A binder at this site had to satisfy two kinds of chemistry at once. The target, a Pseudomonadaceae transcriptional regulator with an XRE-family helix-turn-helix domain, offered small hydrophobic side chains and a proline-containing loop, along with basic residues on one helix and glutamates on another. An antibody Fv had to cover the greasy parts without leaving buried polar groups unpaired. All structures and binding changes here were computed, not measured in the lab.

Target sequence: MDLKQAFGVALRQLRNKRNLSQEDFSDISSRTYMSSLERGLKSPTIDKIQQISDVLEIHPVSIMVATYLAGNPGTTIEALFERVESDLDVVDC

Starting antibody: VH: QVQLLQSGAELVRPGSSVKISCKASGYDFTILFMHWVKQRPGQGLEWIGQIFPFNGSTHYNGNFRDKATLTADKSSSTAYMHLSSLTSEDSAVYFCARTDIFTNSFDYWGQGTLVTVSA VL: DIQMTQSPASLSVSVGETVTITCRASENIRRGLIWYQQKQGKSPQLLVYAASKLADGVPSRFSGSGSGTQYSLKINSLQSEDFGSYYCQHGRKFPFTFGAGTKLEIK

In silico complex, binder last:
């Protein structure tokens, strides 16, 4: 599954979890663009990710976490966060 | 309303196989993980494996890799578990259960399918 | 594989008492600890996830706590509907594993 497909799956899951329709994003994007994202046809900008996260009422990093987990079903959020913490420790050093 | 409806009880002979179904409704079957869990009388719960119906990818508990095969049919929103080379150790109730990608918790379970392996 | 050691195996108590069930993981599970209730003849039902978060519809008399390798489920002011079996599970990495269970019985 490529990254655009993984983002689309994650976005649909998060939107459904919030009980939102694609029309509920109309203030920040067209329904056609939202549909294209969920079908894995478009790659959103960082600014678009922020706007989407505001509508979902979640941190934008959470969308990216969901994207990675959807693209890598053999891992867990706990394992991912362990790796992230390790990476940031190396950078801090 | 989310529902996982499993196929009925099976009475089978040693050495045979069985296929258990789990029909999902009330949510998007393709984007959540489906899991299978074994419960033998008096022995608690044992995780069998996971399938992602979106693309059919699977992960198995090593104890079940040669025993269980998980599949999913997106058009019918149905997950399947095939158990092969049955022995008395396979007599159990088998559950399907779903989870999302964040919590690794099984928030909805099927009603269970009793498999009895008897000579 | 991560081993989940659950205790006690059984507990005989009266309505109104406070109960604590413990679960120890053989390695750090980073609060990836889940609790289920299973009544006889029924499927398990989610009670607690992420160590301490109550699932929807679970009464506030249930609470989960812990971190690292040590976790607990507490039931305050036990009700008659709370009797049954309780299982912990980790979700830290595959394979997921369960504790052996705690059978909660009426005294």
């Amino acid at each position: 599954m490529d990254l655009k497909q993984a983002f689309g799956v994650a976005l649909r899951q998060l939107r459904n979890k919030r009980n939102l329709s694609q029309e509920d994003f109309s203030d920040i994007s067209s329904r056609t663009y939202m549909s294209s994202l969920e079908r894995g046809l478009k790659s959103p900008t960082i600014d678009k990710i922020q706007q989407i996260s505001d509508v979902l009422e979640i941190h934008p990093v959470s969308i990216m976490v969901a994207t990675y987990l959807a693209g890598n079903p053999g891992t867990t959020i706990e394992a991912l966060f362990e790796r992230v913490e390790s990476d940031l420790d190396v950078v801090d050093c | 309303q989310v529902q996982l409806l499993q196929s009925g009880a099976e009475l089978v002979r040693p050495g045979s196989s069985v296929k258990i179904s789990c029909k999902a409704s009330g949510y998007d079957f393709t984007i959540l993980f489906m899991h299978w869990v074994k419960q033998r009388p008096g022995q608690g719960l044992e995780w069998i494996g996971q399938i992602f119906p979106f693309n059919g990818s699977t992960h198995y508990n090593g104890n079940f890799r040669d025993k269980a095969t998980l599949t999913a049919d997106k058009s019918s929103s149905t997950a399947y578990m095939h158990l092969s080379s049955l022995t008395s150790e396979d007599s159990a109730v088998y559950f399907c259960a779903r989870t999302d990608i964040f919590t690794n918790s099984f928030d909805y379970w099927g009603q269970g399918t009793l498999v009895t392996v008897s000579a | 594989d991560i081993q989940m050691t659950q205790s006690p195996a059984s507990l005989s108590v009266s309505v109104g008492e406070t109960v604590t069930i413990t679960c120890r993981a053989s390695e750090n599970i980073r609060r990836g600890l889940i609790w289920y209730q299973q009544k006889q003849g029924k499927s398990p039902q989610l009670l607690v996830y992420a160590a301490s978060k109550l699932a929807d519809g679970v009464p506030s008399r249930f609470s989960g706590s812990g971190s690292g390798t040590q976790y607990s489920l507490k039931i305050n002011s036990l009700q008659s509907e709370d009797f049954g079996s309780y299982y912990c599970q980790h979700g830290r990495k595959f394979p997921f594993t369960f504790g052996a269970g705690t059978k909660l019985e009426i005294k």

Numbering runs sequentially along each chain. Antibody residues are always marked heavy or light, and unmarked residues are the target's. Each round began from the best design so far, and its substitutions were carried forward only if they improved on it.

Round 1 combined heavy Phe52→Arg and Phe54→Leu with light Arg30→Tyr and Gly91→Ala. Both phenylalanines had packed on Met1, the arginine had paired with Glu85, and the glycine had grazed Thr76. Under this variant, predicted interaction was disfavoured. The antibody shifted, and although light Tyr30 packed on Glu78, Ala79 and Glu82, the salt bridge and both Met1 contacts vanished, probably a poor exchange.

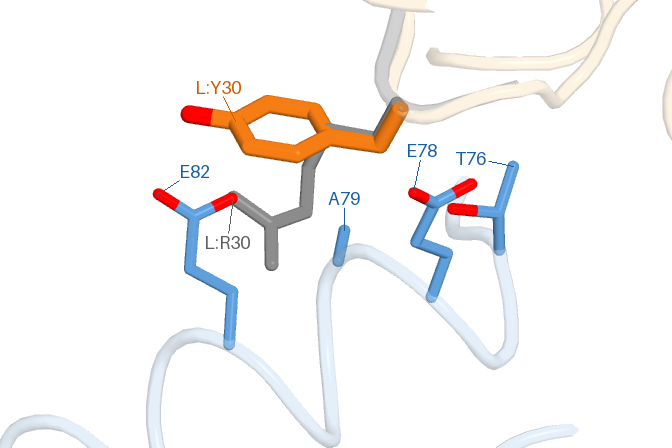
Light Arg30→Tyr near Glu78 and Glu82, with the old binder overlaid on the new pose, the old side chain gray, the new orange and the target blue. These views use one predicted model apiece and draw its polar contacts as dashes; the text goes by what most predictions agree on, which may be fewer bonds.

Round 2 tried heavy Gln50→Ile and Phe54→Met with light Arg92→Lys. The old residues had, respectively, hydrogen-bonded to the Pro73 backbone, covered Met1 and Val9, and paired with Glu82. When these were introduced, modelled binding declined. Light Lys92 kept the salt bridge but lost packing on Glu78 and Ala79, and heavy Met54 left Val9. Isoleucine has no side-chain donor, so the lost Pro73 bond may also have mattered.

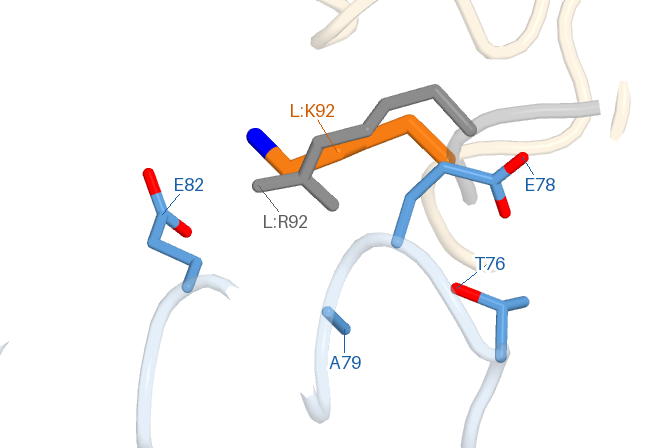
Light Arg92→Lys beside Glu78, Ala79 and Glu82.

Round 3 made heavy Ile31→Leu, Leu32→Met, Asn55→Asp and Ser57→Arg. The first two positions had packed on Gln13, the isoleucine also on Val9 and Arg12, while the others had brushed Met1 and Pro73. Against the best design so far, the variant was predicted to bind far more weakly. No reliable complex emerged, so there were no contacts to explain why.

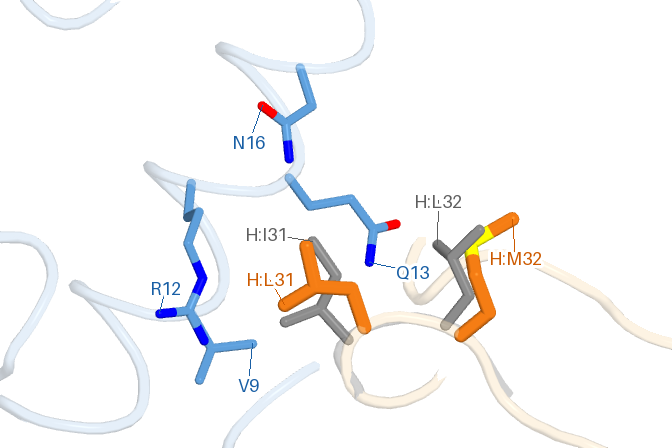
Heavy Ile31→Leu and Leu32→Met near Val9, Arg12 and Gln13.

Round 4 brought heavy Phe33→Met and Asp100→Phe with light Arg30→Phe and Gly32→Arg. These positions had met Pro73, Lys17, Glu85 and, faintly, Glu78. With this variant, computed interaction was less favourable. Heavy Phe100 packed on Gln13 and Lys17, but light Phe30 found no steady partner. Replacing two salt-bridging residues with uncharged rings was a likely cost.

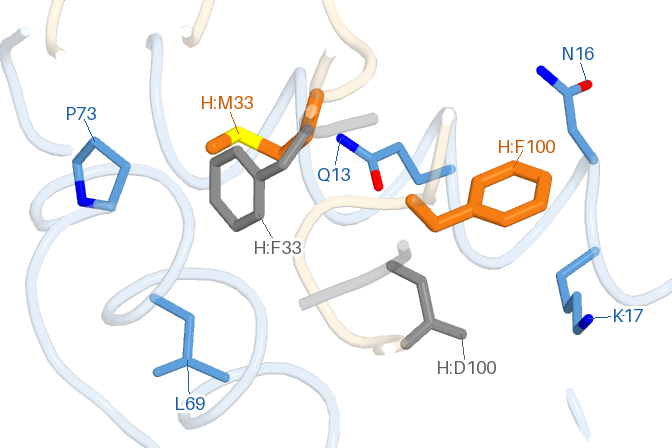
Heavy Asp100→Phe and Phe33→Met with Gln13, Lys17 and Pro73.

Round 5 tested heavy Phe33→Leu, Ser57→Leu and Ile101→Ala. The phenylalanine had rested on Pro73, the serine just beside it, and the isoleucine on Gln13 and Ala66. Once these went in, predicted binding fell. The pose moved, heavy Leu57 packed on Pro73 as heavy Leu33 withdrew, and heavy Ala101 only skimmed Gln13. A methyl group was probably too small to fill the isoleucine's place.

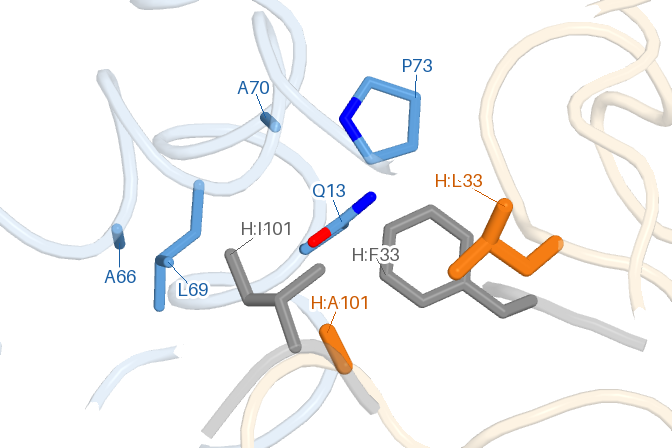
Heavy Ile101→Ala and Phe33→Leu with Gln13, Ala66 and Pro73.

Round 6 joined heavy Leu32→Tyr, Phe33→Leu and Phe54→Val, at positions that had packed on Gln13, on Pro73, and on Met1 and Val9. The variant and the best design so far were expected to bind about equally, so nothing was kept. The first two contacts survived, while heavy Val54 scarcely reached its partners. Gains elsewhere, including a hydrogen bond from heavy Asn104 to the Gly74 backbone, may have offset the losses.

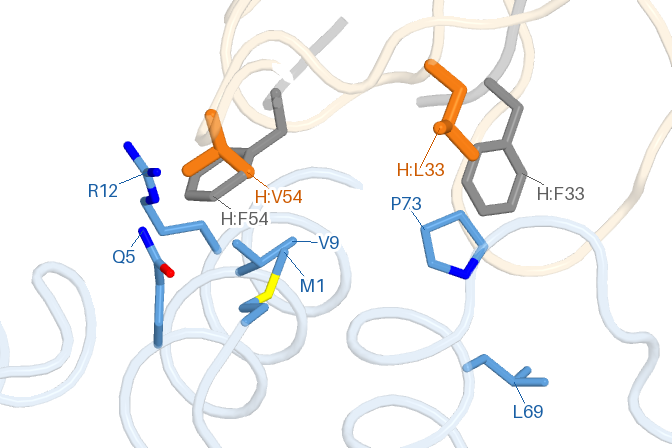
Heavy Phe54→Val and Phe33→Leu near Met1, Val9 and Pro73.

Round 7 introduced heavy Phe52→Leu, Ile101→Val and Thr103→Ser. The phenylalanine had spanned Met1 and Pro73, the isoleucine had touched Gln13 and Ala66, and the threonine had no steady partner. Under this variant, predicted interaction was strongly disfavoured. Its placement was too uncertain to read, so blaming the two shrunken hydrophobic side chains remained a guess.

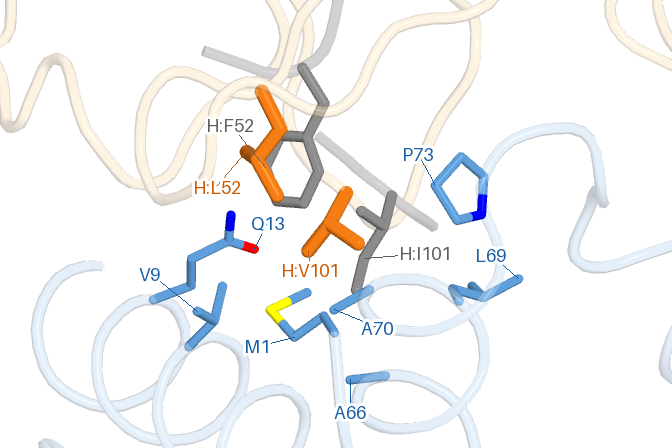
Heavy Ile101→Val and Phe52→Leu near Met1, Gln13, Ala66 and Pro73.

Round 8 combined heavy Asp28→Glu with light Arg30→Ser and Phe96→Leu. The charged residues had paired with Arg12 and Glu85, and the phenylalanine had packed on Thr76. When these were introduced, modelled binding declined. In a shifted pose, heavy Glu28 kept Arg12 and reached Asn16, while light Ser30 hydrogen-bonded to Glu82. Those gains apparently did not repay losses that included the Glu85 bridge and the ring against Thr76.

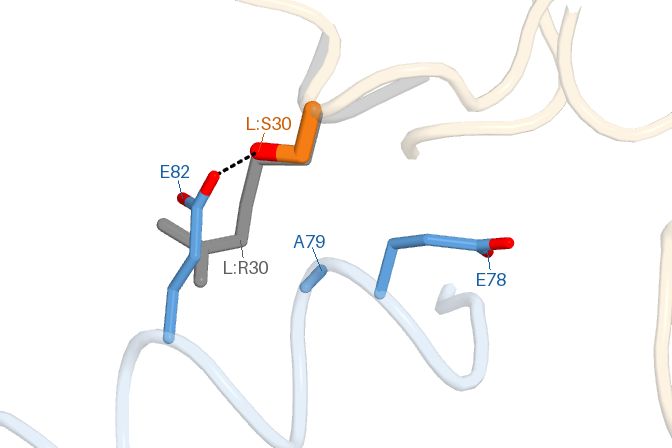
Light Arg30→Ser near Glu78, Ala79 and Glu82, with the old binder overlaid on the new pose.

Round 9 tried heavy Leu32→Arg, Phe54→Asp and Phe102→Ile with light Arg30→Tyr. The heavy residues had packed on Gln13, on Met1 and Val9, and on Leu14 and Ala66; the arginine had paired with Glu85. Compared with the best design so far, predicted binding was much weaker. The pose shifted, light Tyr30 lay against Glu78 and Glu82, and all three heavy positions lost their packing. Aspartate, which is costly to strip of water, probably suited the greasy Met1 patch poorly.

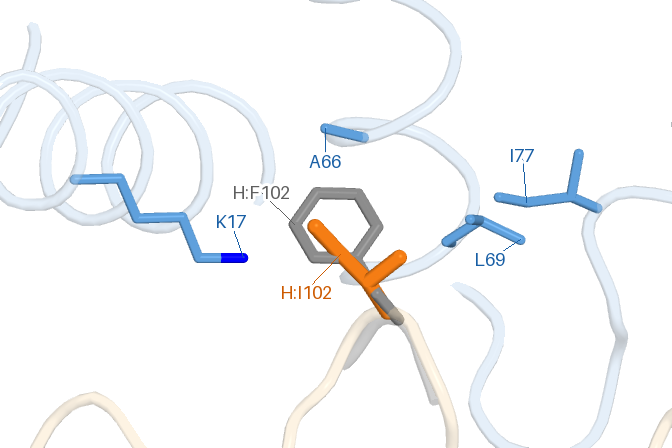
Heavy Phe102→Ile near Lys17, Ala66, Leu69 and Ile77, with the old binder overlaid on the new pose.

Round 10 made heavy Leu32→Tyr, Phe54→Tyr and Phe102→Leu, where the old residues had touched Gln13, Met1 and Val9, and Leu14 and Ala66. Under this variant, predicted interaction was favoured, and it became the best design so far. Heavy Tyr32 stayed on Gln13, heavy Tyr54 added Gln5, and heavy Leu102 kept only Ala66. The tyrosine's extra reach or the leucine's easier fit may have helped, but neither was tested alone.

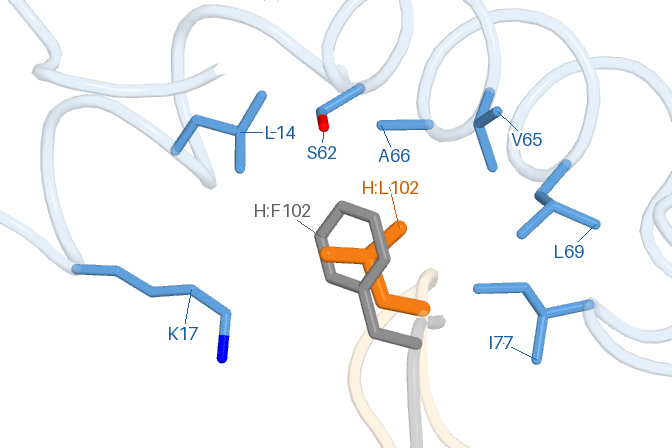
Heavy Phe102→Leu among Leu14, Val65, Ala66 and Leu69.

Round 11 tested heavy Ile101→Val and Leu102→Phe with light Arg30→Lys. The isoleucine by then lay against Val9, Ala10, Gln13, Ala66 and Ala70, the leucine against Ala66, and the arginine across the glutamates. With these introduced, computed binding dropped sharply. Heavy Phe102 regained Leu14, but heavy Val101 lost Val9 and Ala10, and light Lys30 kept only the Glu85 bridge. Conservative substitutions had apparently removed useful packing.

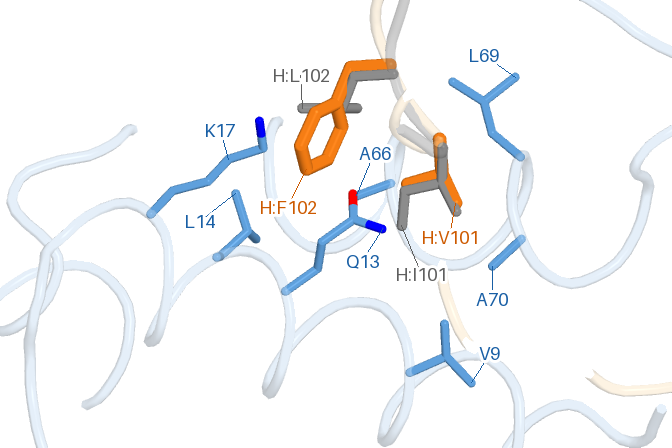
Heavy Ile101→Val and Leu102→Phe with Val9, Gln13, Leu14 and Ala66.

Round 12 brought heavy Asp28→Trp, Phe52→Trp and Asn104→Tyr with light Gly91→Lys. The old residues had paired with Arg12, packed on Met1, packed on Thr76 and grazed Glu78, respectively. Relative to the best design so far, the variant was expected to bind far more weakly. It had no dependable pose; since every side chain grew, crowding was one possibility.

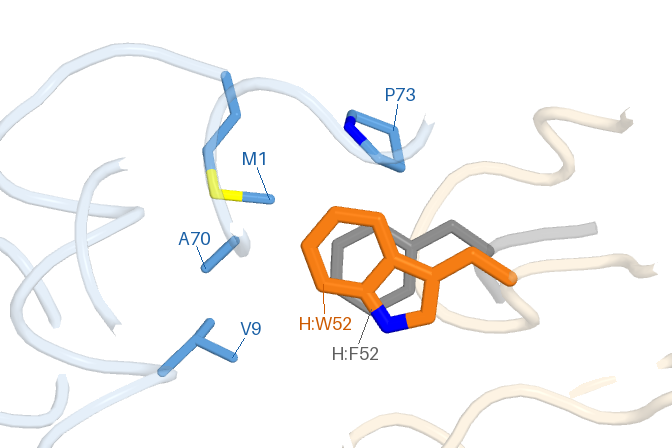
Heavy Phe52→Trp near Met1, Val9, Ala70 and Pro73.

Round 13 combined heavy Tyr32→Asp, Phe52→Lys, Asn55→Thr and Leu102→Tyr. The tyrosine had touched Gln13, the leucine Ala66, and the middle two Met1, the asparagine only faintly. Under this variant, modelled interaction was heavily disfavoured. The complex could not be placed with confidence, leaving the cause open, though two packing rings had given way to charges.

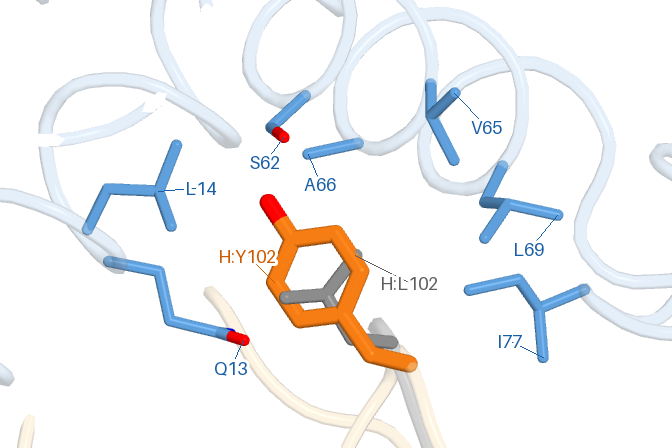
Heavy Leu102→Tyr near Leu14, Val65 and Ala66, with the variant overlaid on the earlier design's pose.

Round 14 tried heavy Phe33→Leu and His59→Asn with light Lys93→Gly. Both rings had packed on Pro73, the histidine also on Gly74, and the lysine had brushed Thr76. When these were introduced, predicted binding held roughly steady, and they were set aside. All three new residues made only glancing contact, suggesting that close packing from these positions was dispensable.

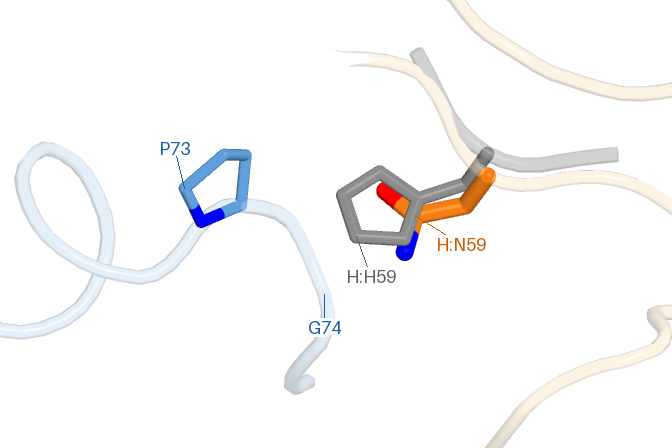
Heavy His59→Asn beside Pro73 and Gly74.

Round 15 made heavy Pro53→Val and Asp100→Glu with light Arg92→Tyr. The proline had no steady partner, the aspartate had paired with Lys17, and the arginine had met Thr76, Ala79 and Glu82. Against the best design so far, the variant was predicted to bind more tightly, and it took over. Heavy Val53 stayed out of contact and heavy Glu100 kept its bridge. Light Tyr92 retained the backbone bond to Thr76, packed on Glu78 and Ala79, and hydrogen-bonded to Glu82. A ring with a polar tip plausibly suited this surface, although heavy Ile101 and Leu102 also gained contacts, with Leu69 and Val65.

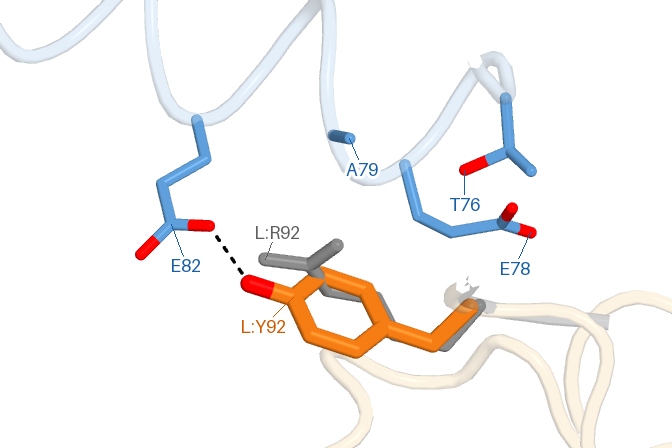
Light Arg92→Tyr with Thr76, Glu78, Ala79 and Glu82.

Round 16 tested heavy Asn104→Pro and Ser105→Ala with light Gly32→Ala and Phe94→Leu. The asparagine had touched Thr76 and hydrogen-bonded to Glu78, the serine had no steady partner, the glycine had grazed Glu78, and the phenylalanine had covered Gly74. Under this variant, computed interaction was favoured, so all four were kept. Heavy Pro104 only skimmed Ile77, but light Ala32 packed on Glu78, light Leu94 held Gly74, and light Arg30 gained a bond to the Glu78 backbone. Proline and alanine may have stiffened their loops, which contacts alone could not establish.

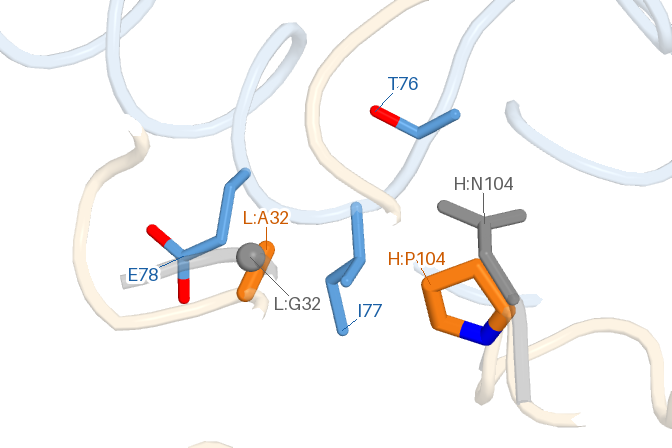
Heavy Asn104→Pro and light Gly32→Ala near Thr76, Ile77 and Glu78.

Round 17 brought heavy Gln50→Leu, Tyr54→Ile, Ser57→Val and Ile101→Tyr. The glutamine had bonded to the Pro73 backbone, with the serine nearby; the tyrosine had covered Met1 and Val9; and the isoleucine had sat between helices, its backbone bonded to Gln13. When these went in, predicted binding fell steeply. Heavy Val57 packed on Pro73 and heavy Tyr101 kept the isoleucine's neighbours, but both hydrogen bonds disappeared and heavy Ile54 hardly made contact. Extra hydrophobic surface seemingly could not replace those bonds.

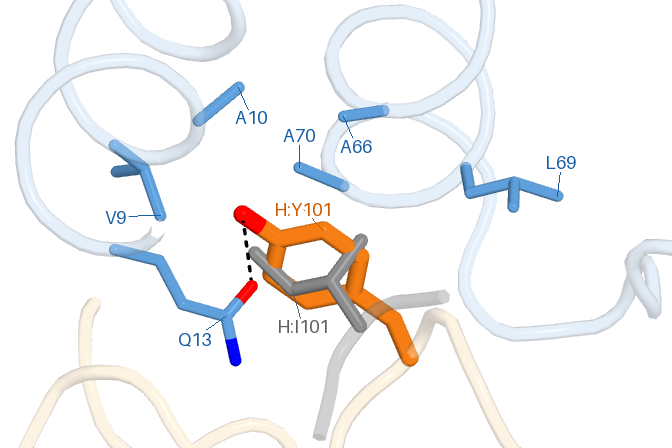
Heavy Ile101→Tyr among Val9, Gln13, Ala66, Leu69 and Ala70.

Round 18 combined heavy Phe33→Asp, Phe52→Tyr and Pro104→Leu. The first ring had rested on Pro73, the second on Met1, Val9, Ala70 and Pro73, and the proline had brushed Ile77. Beside the best design so far, the variant was expected to bind much more weakly. Heavy Leu104 packed on Thr76, but heavy Asp33 scarcely reached Pro73 and heavy Tyr52 lost Val9 and Ala70. A charge and a hydroxyl were probably unwelcome on this nonpolar surface.

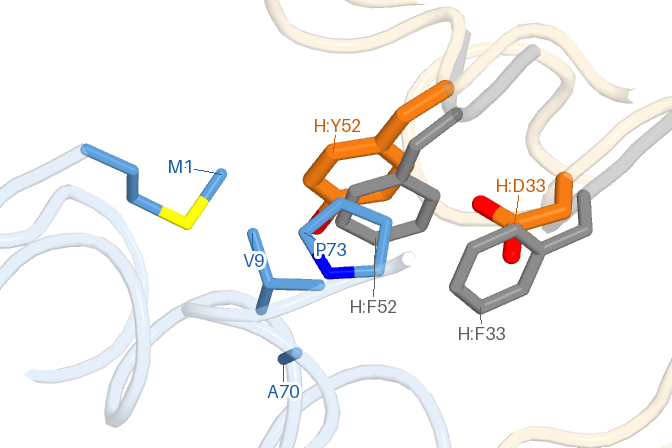
Heavy Phe52→Tyr and Phe33→Asp near Met1, Val9, Ala70 and Pro73.

The best design overall came from round 16 and also carried the substitutions of rounds 10 and 15. It had a confidently modelled interface and was predicted to bind far better than the start.

Final antibody: VH: QVQLLQSGAELVRPGSSVKISCKASGYDFTIYFMHWVKQRPGQGLEWIGQIFVYNGSTHYNGNFRDKATLTADKSSSTAYMHLSSLTSEDSAVYFCARTEILTPAFDYWGQGTLVTVSA VL: DIQMTQSPASLSVSVGETVTITCRASENIRRALIWYQQKQGKSPQLLVYAASKLADGVPSRFSGSGSGTQYSLKINSLQSEDFGSYYCQHGYKLPFTFGAGTKLEIK

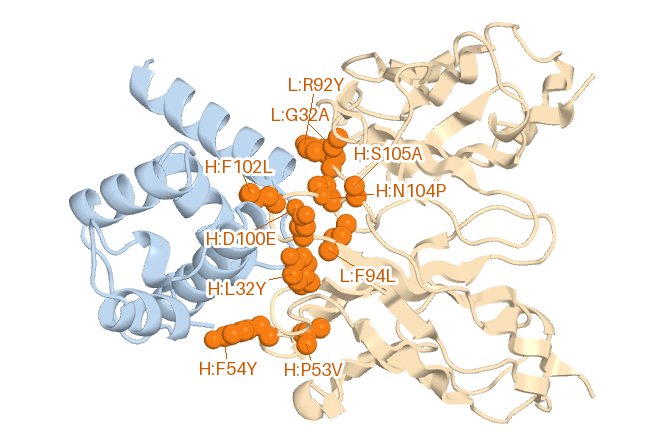
The final complex, with the target pale blue, the antibody pale orange and side chains that differ from the start as orange spheres.

The predictions favoured a closely fitted hydrophobic centre: heavy Ile101 among Val9, Gln13, Ala66, Leu69 and Ala70, heavy Leu102 on Val65 and Ala66, and heavy Phe52 and Tyr54 over Met1 and Val9. Every variant that replaced heavy Phe52 or Ile101 fared worse, though always alongside other substitutions. Heavy Ile31 and Tyr32 covered Gln13, and heavy Gln50 supplied a donor for the Pro73 backbone.

Around that centre, the predictions favoured acids at heavy 28 and 100 for Arg12 and Lys17, and arginine at light 30 for Glu78 and Glu85. They also favoured a ring with a hydrogen-bonding tip at light 92, and compact nonpolar residues at heavy 104 and light 32. They argued against putting charges on the Met1 and Pro73 surfaces, resizing heavy 52 or 101, and giving up the Gln50 hydrogen bond of the heavy chain or the salt bridges to Arg12, Lys17 and Glu85 for mere bulk.